A glutamate on a beta strand, with arginines and leucines around it, marks the site where an antibody Fv meets its target, a DUF3363 domain-containing protein from Alphaproteobacteria. Every structure and binding effect described here is computed rather than measured.

Target sequence: MSTLGEQLASETGLPHSPAQAGEHVAGVYRRQLTLSSGRFAMIEGLTPDGGLGFQLVPWSREIERKLGQHISGVARAGGGIDWSLGRKRDLGI

Starting antibody: VH: QVQLVQSGAEVKKPGASVKVSCKGSGYTFTFFSIHWVRQAPGQRLEWIGEILAQNGNTRYNQKFKGRVTLTVDISASTAYMELSSLRSEDTAVYYCARDKGSFAILLIWGQGTLVTVSS VL: DVVMTQSPLSLPVTPGEPASISCRSSQSVVNSYGYPYLNWYLQKPGQSPQLLIYGISHRASGVPDRFSGSGSGTDFTLKISRVEAEDVGVYYCMQTLQYPFTFGQGTKVEIK

In silico complex, binder last:
Amino acid sequence: MSTLGEQLASETGLPHSPAQAGEHVAGVYRRQLTLSSGRFAMIEGLTPDGGLGFQLVPWSREIERKLGQHISGVARAGGGIDWSLGRKRDLGI
Amino acid sequence: QVQLVQSGAEVKKPGASVKVSCKGSGYTFTFFSIHWVRQAPGQRLEWIGEILAQNGNTRYNQKFKGRVTLTVDISASTAYMELSSLRSEDTAVYYCARDKGSFAILLIWGQGTLVTVSS
Amino acid sequence: DVVMTQSPLSLPVTPGEPASISCRSSQSVVNSYGYPYLNWYLQKPGQSPQLLIYGISHRASGVPDRFSGSGSGTDFTLKISRVEAEDVGVYYCMQTLQYPFTFGQGTKVEIK
């Protein structure tokens, strides 16, 4: 079954590296894509062999203002990402 | 077959505006960003900004913010760059380029549009 | 802004000889996952720029294997193992990690 990630990989010539639950997603949030199947964020990253690739993840409001910035988080079992965006709230205490 | 075709050369007076078009063909226009890059005579390449075709999201080099506007017309598969309050230092060849699909790897380049600003 | 500095700015070469171009960035252009946001372009006389190398070392489609890229962090190198007459032009490095994206000054390669 083809996915949006596979369609983008085909047309861009860059591999899609989907994150499994508990795995890290990190990289530059370069673009948002809105398709009939939903709204997605495209995160720039590496393949395991050090090549260039991307991760396509569900978009959420908490990254609305993070376009063009480096973001990171952990994939959930039910889908979605636990984003680590609160650096100002991390006082190091 | 993937190509970007730009509008023709322009001659402008200081203080005027210019709008350059960039028509894409041979690919899914809404999957990619269009970047704008200029080159003054004998100078290095200079990035102006980018626009994601699907939703019009933009990023500008702050050097040009306030004077540059990037837009798209999805139905025409065309991106536009408008630069206002022109000065002689804006004389340059203006390129559009499509990224590879991410990483701002500028794979497909238009032929360039010479904009000459002279008093 | 990330400043990209190339050397040499002018590189006269004899056909068949190697060439090497340096590009240095004022700060790292490699992200926290190790992705290198460093690309190389060639602008042949009278032409638009064309992509040569992306991600430090990946050749774009159709680029001959005499071209290679290497480097890390802030220091990058483009090598041509045996220069051919068609390789003349201006070579630019570009970083795309931080806005605004920035190019080096260019290195003009020409036949002497």

Numbering is sequential along each chain, and antibody residues are marked heavy or light. The glutamate is target Glu44, initially hydrogen-bonded to heavy Ser102, the heavy Phe103 backbone and light Tyr37. Each trial alters the incumbent, the best design so far, and is compared with it.

In trial 1, heavy Thr28Ile and light Tyr54Trp together are predicted to impair binding. Heavy Thr28, in CDR-H1, hydrogen-bonds to target Glu11 through its side chain and backbone, while light Tyr54, in the framework, rests on target Leu52. Isoleucine lacks threonine's hydroxyl and tryptophan needs more room, but the variant cannot be placed reliably, so either could be responsible.

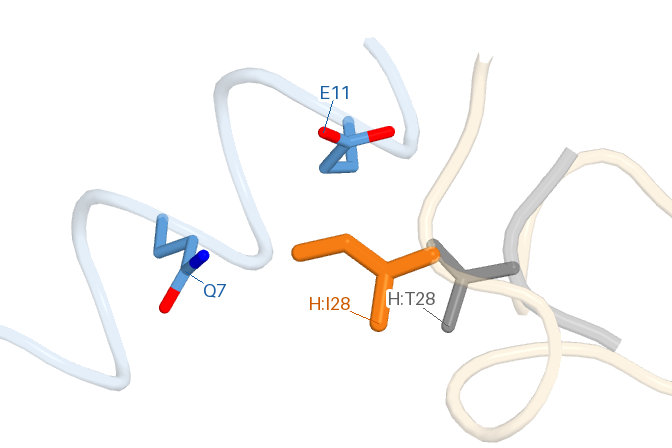
Heavy Thr28Ile, with the old side chain gray, the new one orange, and target Gln7 and Glu11 blue. In every panel, a dashed line is a polar contact in that particular model; some don't hold up in repeat predictions, and the text doesn't count them.

Trial 2 pairs light Tyr33Leu with light Tyr37Val in CDR-L1 and is predicted to impair binding. Light Tyr33 only grazes target Leu46, whereas light Tyr37 gives target Glu44 a hydrogen bond that valine cannot supply. That loss is a plausible cause, though no dependable model of the complex emerges.

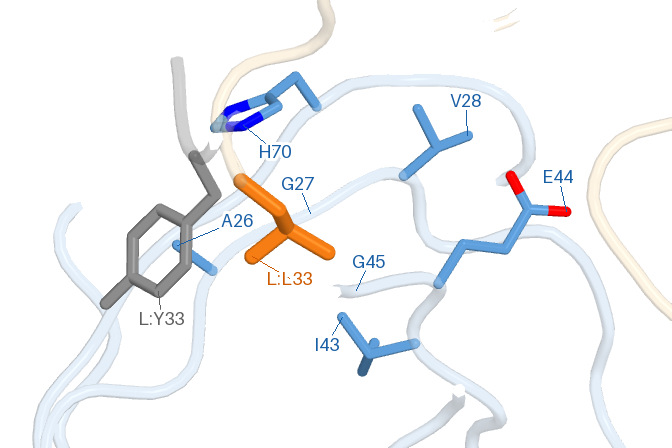
Light Tyr33Leu, overlaid on the earlier pose near target Gly27, Val28 and His70.

Light Gly55Lys, in trial 3, is predicted to impair binding greatly. This CDR-L2 glycine lies just within reach of target Leu52. The variant's position is uncertain, but a long, charged side chain probably fits poorly beside that leucine.

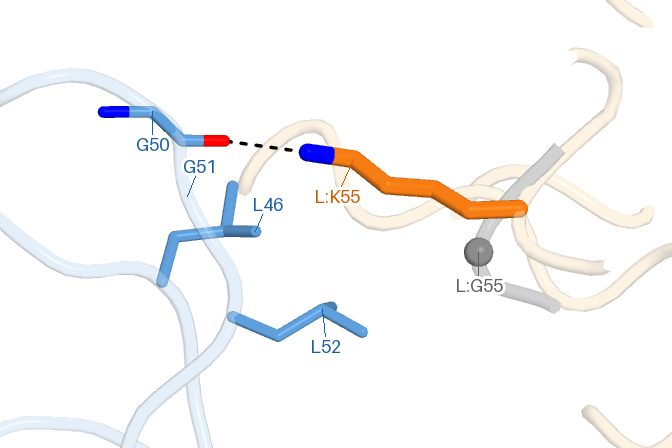
Light Gly55Lys beside target Leu46, Gly50, Gly51 and Leu52.

Trial 4 makes heavy Asp99Trp in CDR-H3, which is predicted to impair binding severely. The aspartate forms a salt bridge with target Arg31. Tryptophan removes the charge and adds a large ring, and either change could explain why no convincing pose is found.

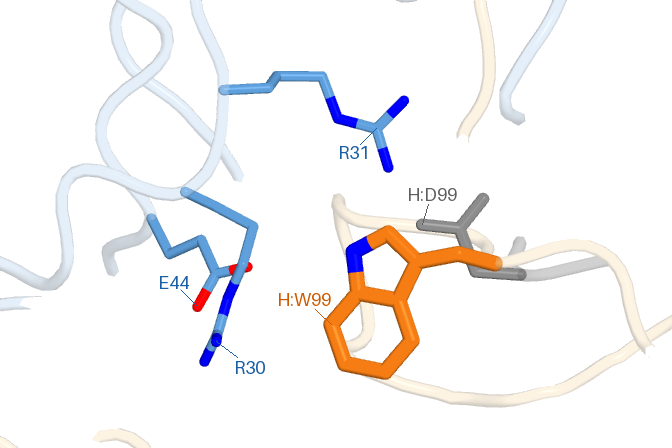
Heavy Asp99Trp, overlaid on the earlier pose with target Arg30, Arg31 and Glu44.

In trial 5, heavy Ser102Arg is predicted to impair binding sharply. The small CDR-H3 serine sits against target Glu44 and hydrogen-bonds to it. Arginine might seem a natural partner for glutamate, but target Arg30 and Arg31 are also near. Crowding and charge repulsion are reasonable guesses in the absence of a trustworthy structure.

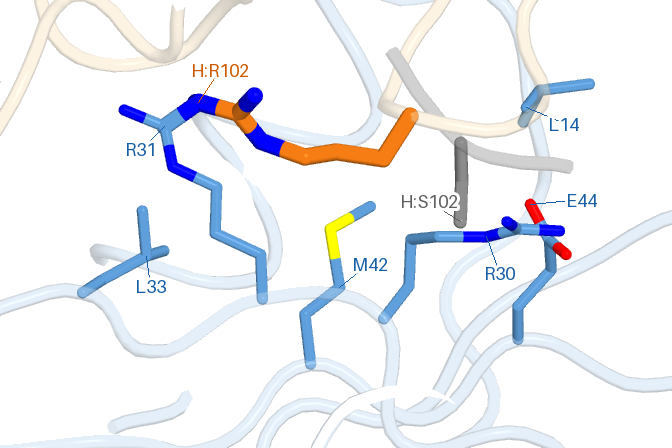
Heavy Ser102Arg among target Arg30, Arg31, Met42 and Glu44.

Trial 6, heavy Phe32Tyr in CDR-H1, is predicted to improve binding greatly. The ring still lies against target Glu11 and Thr12, and the residue now also hydrogen-bonds to Glu11. Elsewhere, light Phe101 comes to rest on target Arg30. The added hydroxyl seems to give the carboxylate a partner without sacrificing packing. This variant becomes the incumbent.

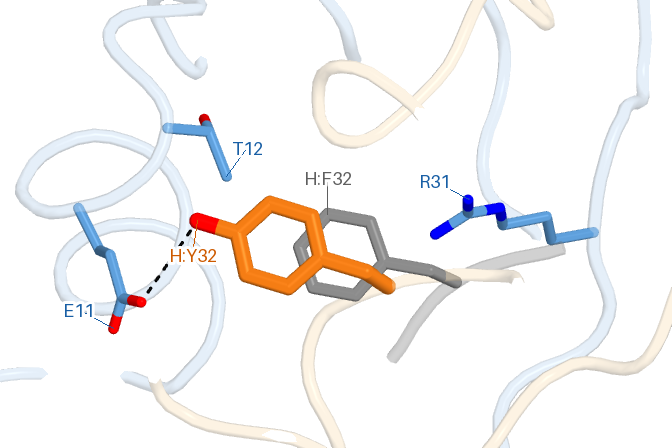
Heavy Phe32Tyr with target Glu11, Thr12 and Arg31.

Heavy Tyr27Leu and heavy Ser102Gly, combined in trial 7, are predicted to impair binding markedly. The leucine loses the tyrosine's faint contact with target Glu11, and neighboring heavy Thr28 loses its hydrogen bonds there. The glycine gives up serine's bond to target Glu44 and may loosen the loop. New bonds to the target backbone at Thr12 and Ala26 apparently do not compensate.

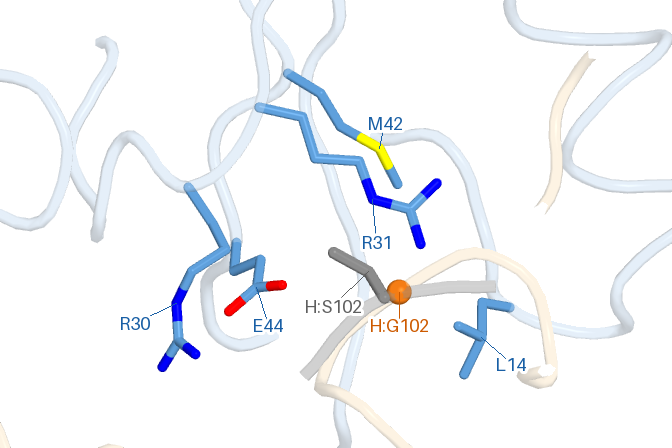
Heavy Ser102Gly near target Leu14, Arg31, Met42 and Glu44.

Trial 8 introduces heavy Ser33Arg and light His58Phe, and is predicted to impair binding strongly. Heavy Ser33 hydrogen-bonds to target Arg31, while light His58 just brushes target Gly50. Setting one arginine beside another is the likelier problem, but the variant has no reliable pose and the replacements are not tested separately.

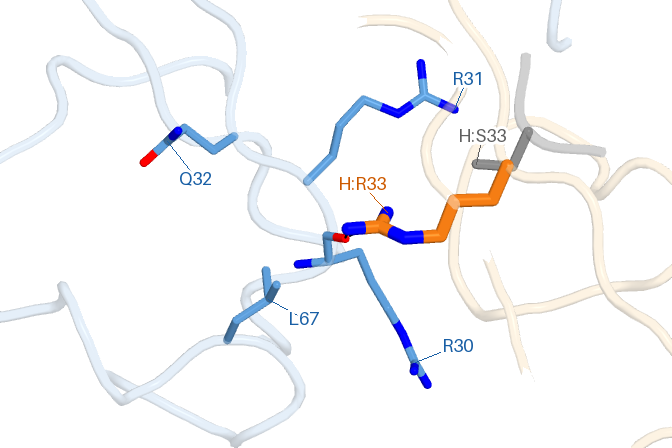
Heavy Ser33Arg near target Arg30, Arg31 and Gln32.

In trial 9, heavy Tyr27Phe with light Tyr54Trp is predicted to impair binding greatly. The phenylalanine still skims target Glu11 and the tryptophan still lies on target Leu52, so the contacts do not explain the result. Even exchanges among aromatic residues can be costly.

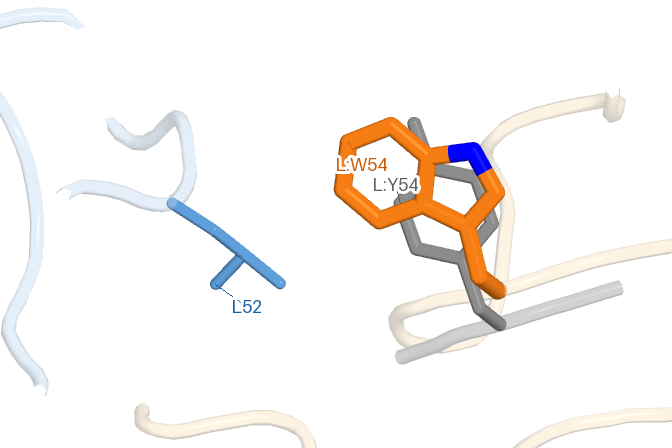
Light Tyr54Trp beside target Leu52.

Trial 10 brings heavy Lys100Thr and heavy Ala104His into CDR-H3, a combination predicted to improve binding. Where the lysine lay against target Leu14, the shorter threonine meets target Thr12. The alanine hardly reached target Glu44, whereas the histidine presses against target Arg30 and hydrogen-bonds to it, as a neutral imidazole can. The pose also shifts, bringing heavy Thr28 to target Gln7 and heavy Phe31 to target Leu35 at the expense of some other contacts. Neither replacement can take sole credit, and both enter the incumbent.

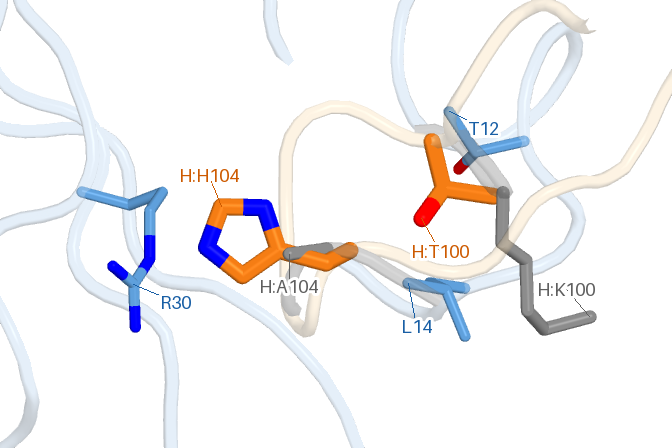
Heavy Lys100Thr and heavy Ala104His with target Thr12, Leu14 and Arg30.

Light Pro36Glu, in trial 11, is predicted to impair binding severely. This CDR-L1 proline nestles against target Leu52, which the glutamate scarcely reaches, and heavy Phe31 also parts from target Leu4 and Leu35. A rigid, nonpolar ring probably suits this spot better than a flexible, charged side chain.

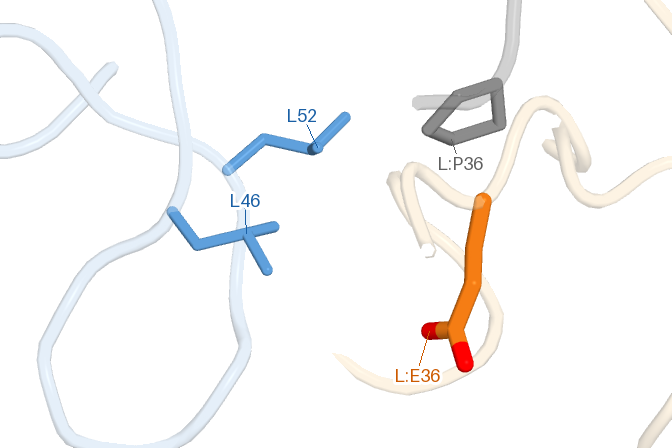
Light Pro36Glu beside target Leu46 and Leu52.

Trial 12, heavy Thr100Gly, is predicted to impair binding. Threonine's packing against target Thr12 dwindles to a glancing contact, and heavy Leu107 leaves that residue too. The side chain appears to fill useful space, and may also steady CDR-H3.

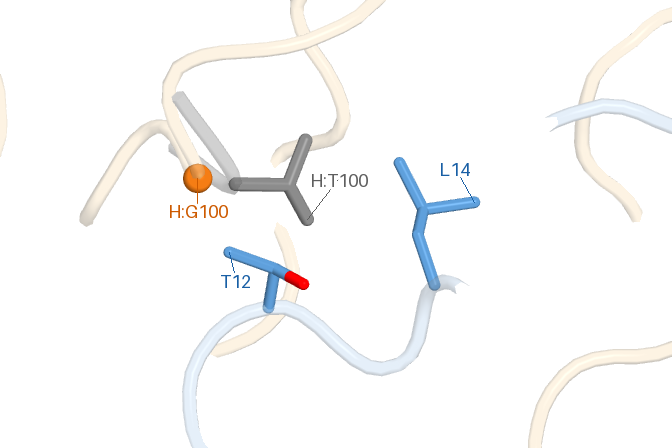
Heavy Thr100Gly with target Thr12 and Leu14.

In trial 13, light Tyr35Leu and light Tyr37Arg are predicted to impair binding greatly. Light Tyr35 spreads across target Gly27, Val28, Gly45, Leu46 and His70 and hydrogen-bonds to the histidine, but leucine keeps only Gly45 and Leu46. The arginine trades light Tyr37's bond with target Glu44 for one with the backbone of target Ile93, and the heavy Asp99 salt bridge disappears. Offering an opposite charge does not guarantee an ion pair.

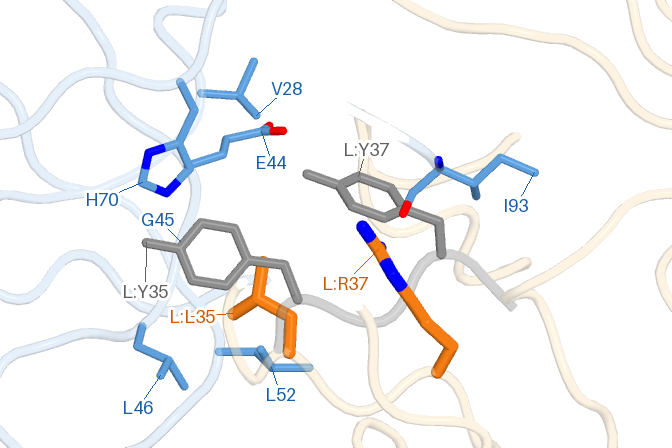
Light Tyr35Leu and light Tyr37Arg with target Val28, Glu44, Leu46, His70 and Ile93.

Heavy Ser102Ala, in trial 14, is predicted to leave binding essentially unchanged. In the current pose the serine no longer hydrogen-bonds to target Glu44, and only brushes it along with target Leu14, Met42 and Phe54. Alanine does much the same, suggesting that the hydroxyl is dispensable in this setting. The incumbent keeps its serine.

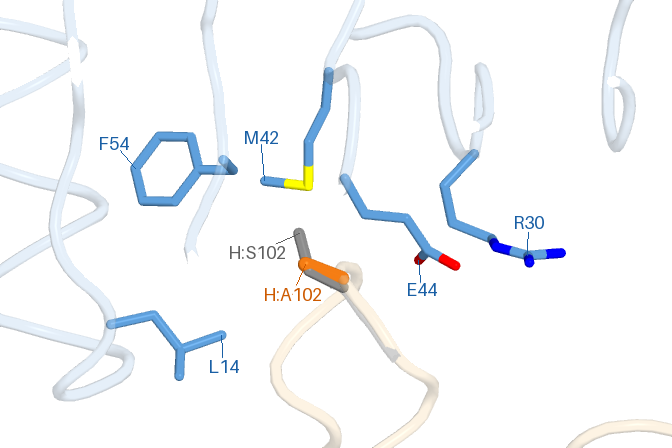
Heavy Ser102Ala among target Leu14, Arg30, Met42, Glu44 and Phe54.

Trial 15 couples heavy Phe31Asn with light Pro36Val and is predicted to impair binding sharply. The phenylalanine sits among target Leu4, Leu8 and Leu35, its backbone bonded to target Arg31, while the small, polar asparagine packs only against target Leu33. The valine meets target Leu52 more loosely than proline does. Lost hydrophobic contact at either site could account for the decline.

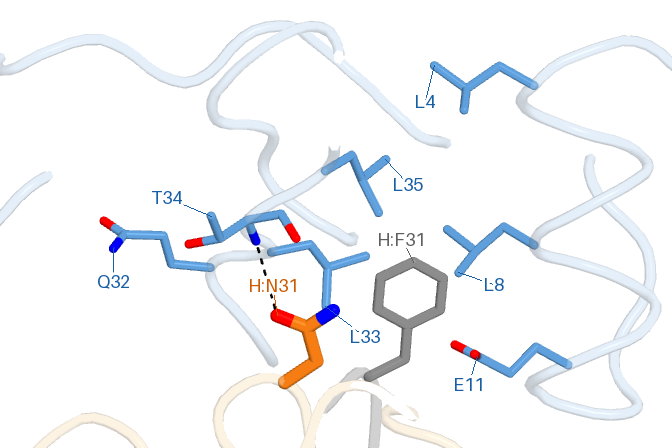
Heavy Phe31Asn with target Leu4, Leu8, Leu33 and Leu35.

Light Gly34Lys and light Tyr37Lys, in trial 16, are predicted to impair binding strongly. Light position 34 remains at the fringe of target Leu46, but the lysine at light 37 finds no lasting partner. Losing the tyrosine's packing and hydrogen bond at target Glu44 is the likely cost, consistent with the valine and arginine variants.

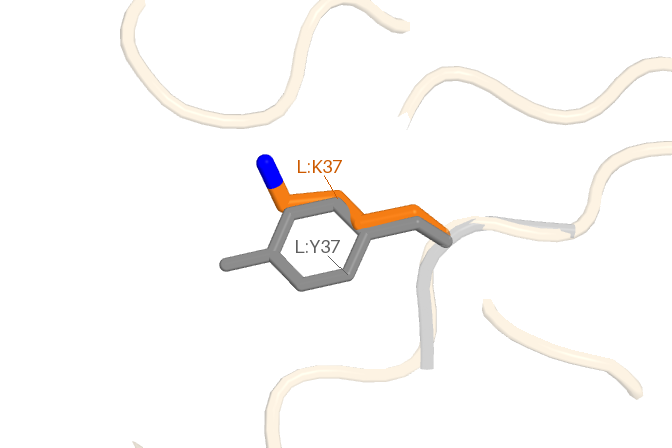
Light Tyr37Lys, with the earlier antibody overlaid on the new pose and no target residue near enough to draw.

In trial 17, heavy Leu107Gly with light Gly55Phe is predicted to impair binding greatly. Removing the leucine side chain ends its contact with target Thr12. The phenylalanine does gain packing against target Leu46, Gly51 and Leu52, but the antibody shifts and heavy Phe31 leaves target Leu4 and Leu35. The local gain seems outweighed by losses across the interface.

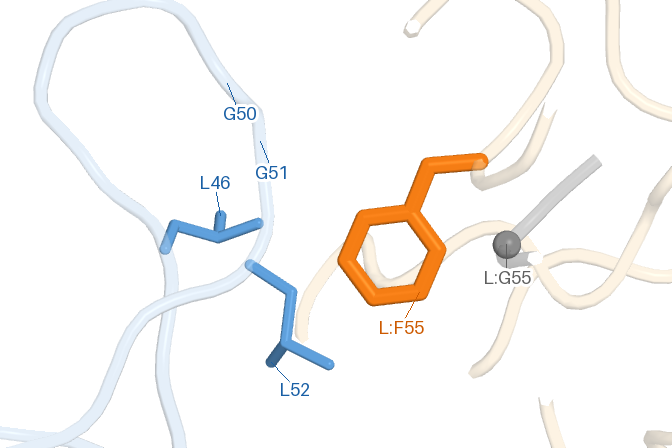
Light Gly55Phe beside target Leu46, Gly50, Gly51 and Leu52.

Trial 18 combines heavy Thr28His with heavy Ser102Pro and is predicted to improve binding. The histidine preserves the side-chain and backbone hydrogen bonds to target Glu11, and exchanges the bond to target Gln7 for packing against both residues. The proline settles against target Met42, Glu44 and Phe54, which serine only brushed, and may stiffen the loop. Closer packing at either position plausibly outweighs losses such as the bond from heavy Ser33 to target Arg31. Both replacements are kept.

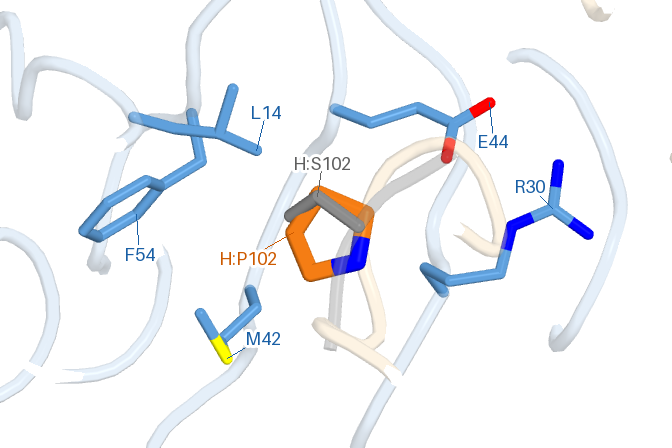
Heavy Ser102Pro among target Leu14, Arg30, Met42, Glu44 and Phe54.

The best design overall carries heavy Thr28His, Phe32Tyr, Lys100Thr, Ser102Pro and Ala104His with an unchanged light chain, and is predicted to bind far better than the starting antibody, through a confidently modelled interface.

Final antibody: VH: QVQLVQSGAEVKKPGASVKVSCKGSGYHFTFYSIHWVRQAPGQRLEWIGEILAQNGNTRYNQKFKGRVTLTVDISASTAYMELSSLRSEDTAVYYCARDTGPFHILLIWGQGTLVTVSS VL: DVVMTQSPLSLPVTPGEPASISCRSSQSVVNSYGYPYLNWYLQKPGQSPQLLIYGISHRASGVPDRFSGSGSGTDFTLKISRVEAEDVGVYYCMQTLQYPFTFGQGTKVEIK

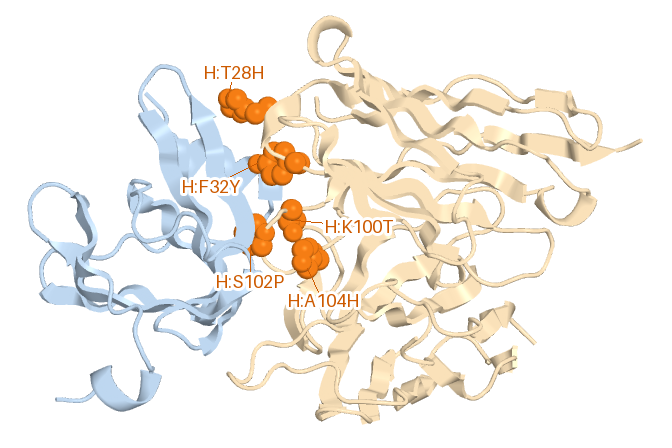
The whole final complex, with the target pale blue, the antibody pale orange and side chains that differ from the start as orange spheres.

Along the target's helix, the predictions favor rings that both pack and hydrogen-bond at Glu11: most clearly tyrosine at heavy 32, and possibly histidine at heavy 28. They also favor a large hydrophobic residue at heavy 31 for the target's leucine cluster, and side chains at heavy 100 and 107 that reach target Thr12.

On the strands, they favor aspartate at heavy 99 for target Arg31, histidine at heavy 104 for target Arg30, and a compact side chain such as proline at heavy 102. Target Glu44 appears best served by neutral donors, light Tyr37 and the heavy Phe103 backbone. Light Tyr35 covers the patch around target His70, while light Pro36 and Tyr54 cover target Leu52. Many of these preferences rest on paired replacements and are correspondingly less certain.

The predictions argue against bulk at light 55, against charge at light 36, and against long, positive side chains at heavy 33, heavy 102 or light 37. They also disfavor trimming CDR-H3 contact residues to glycine or exchanging the interface tyrosines.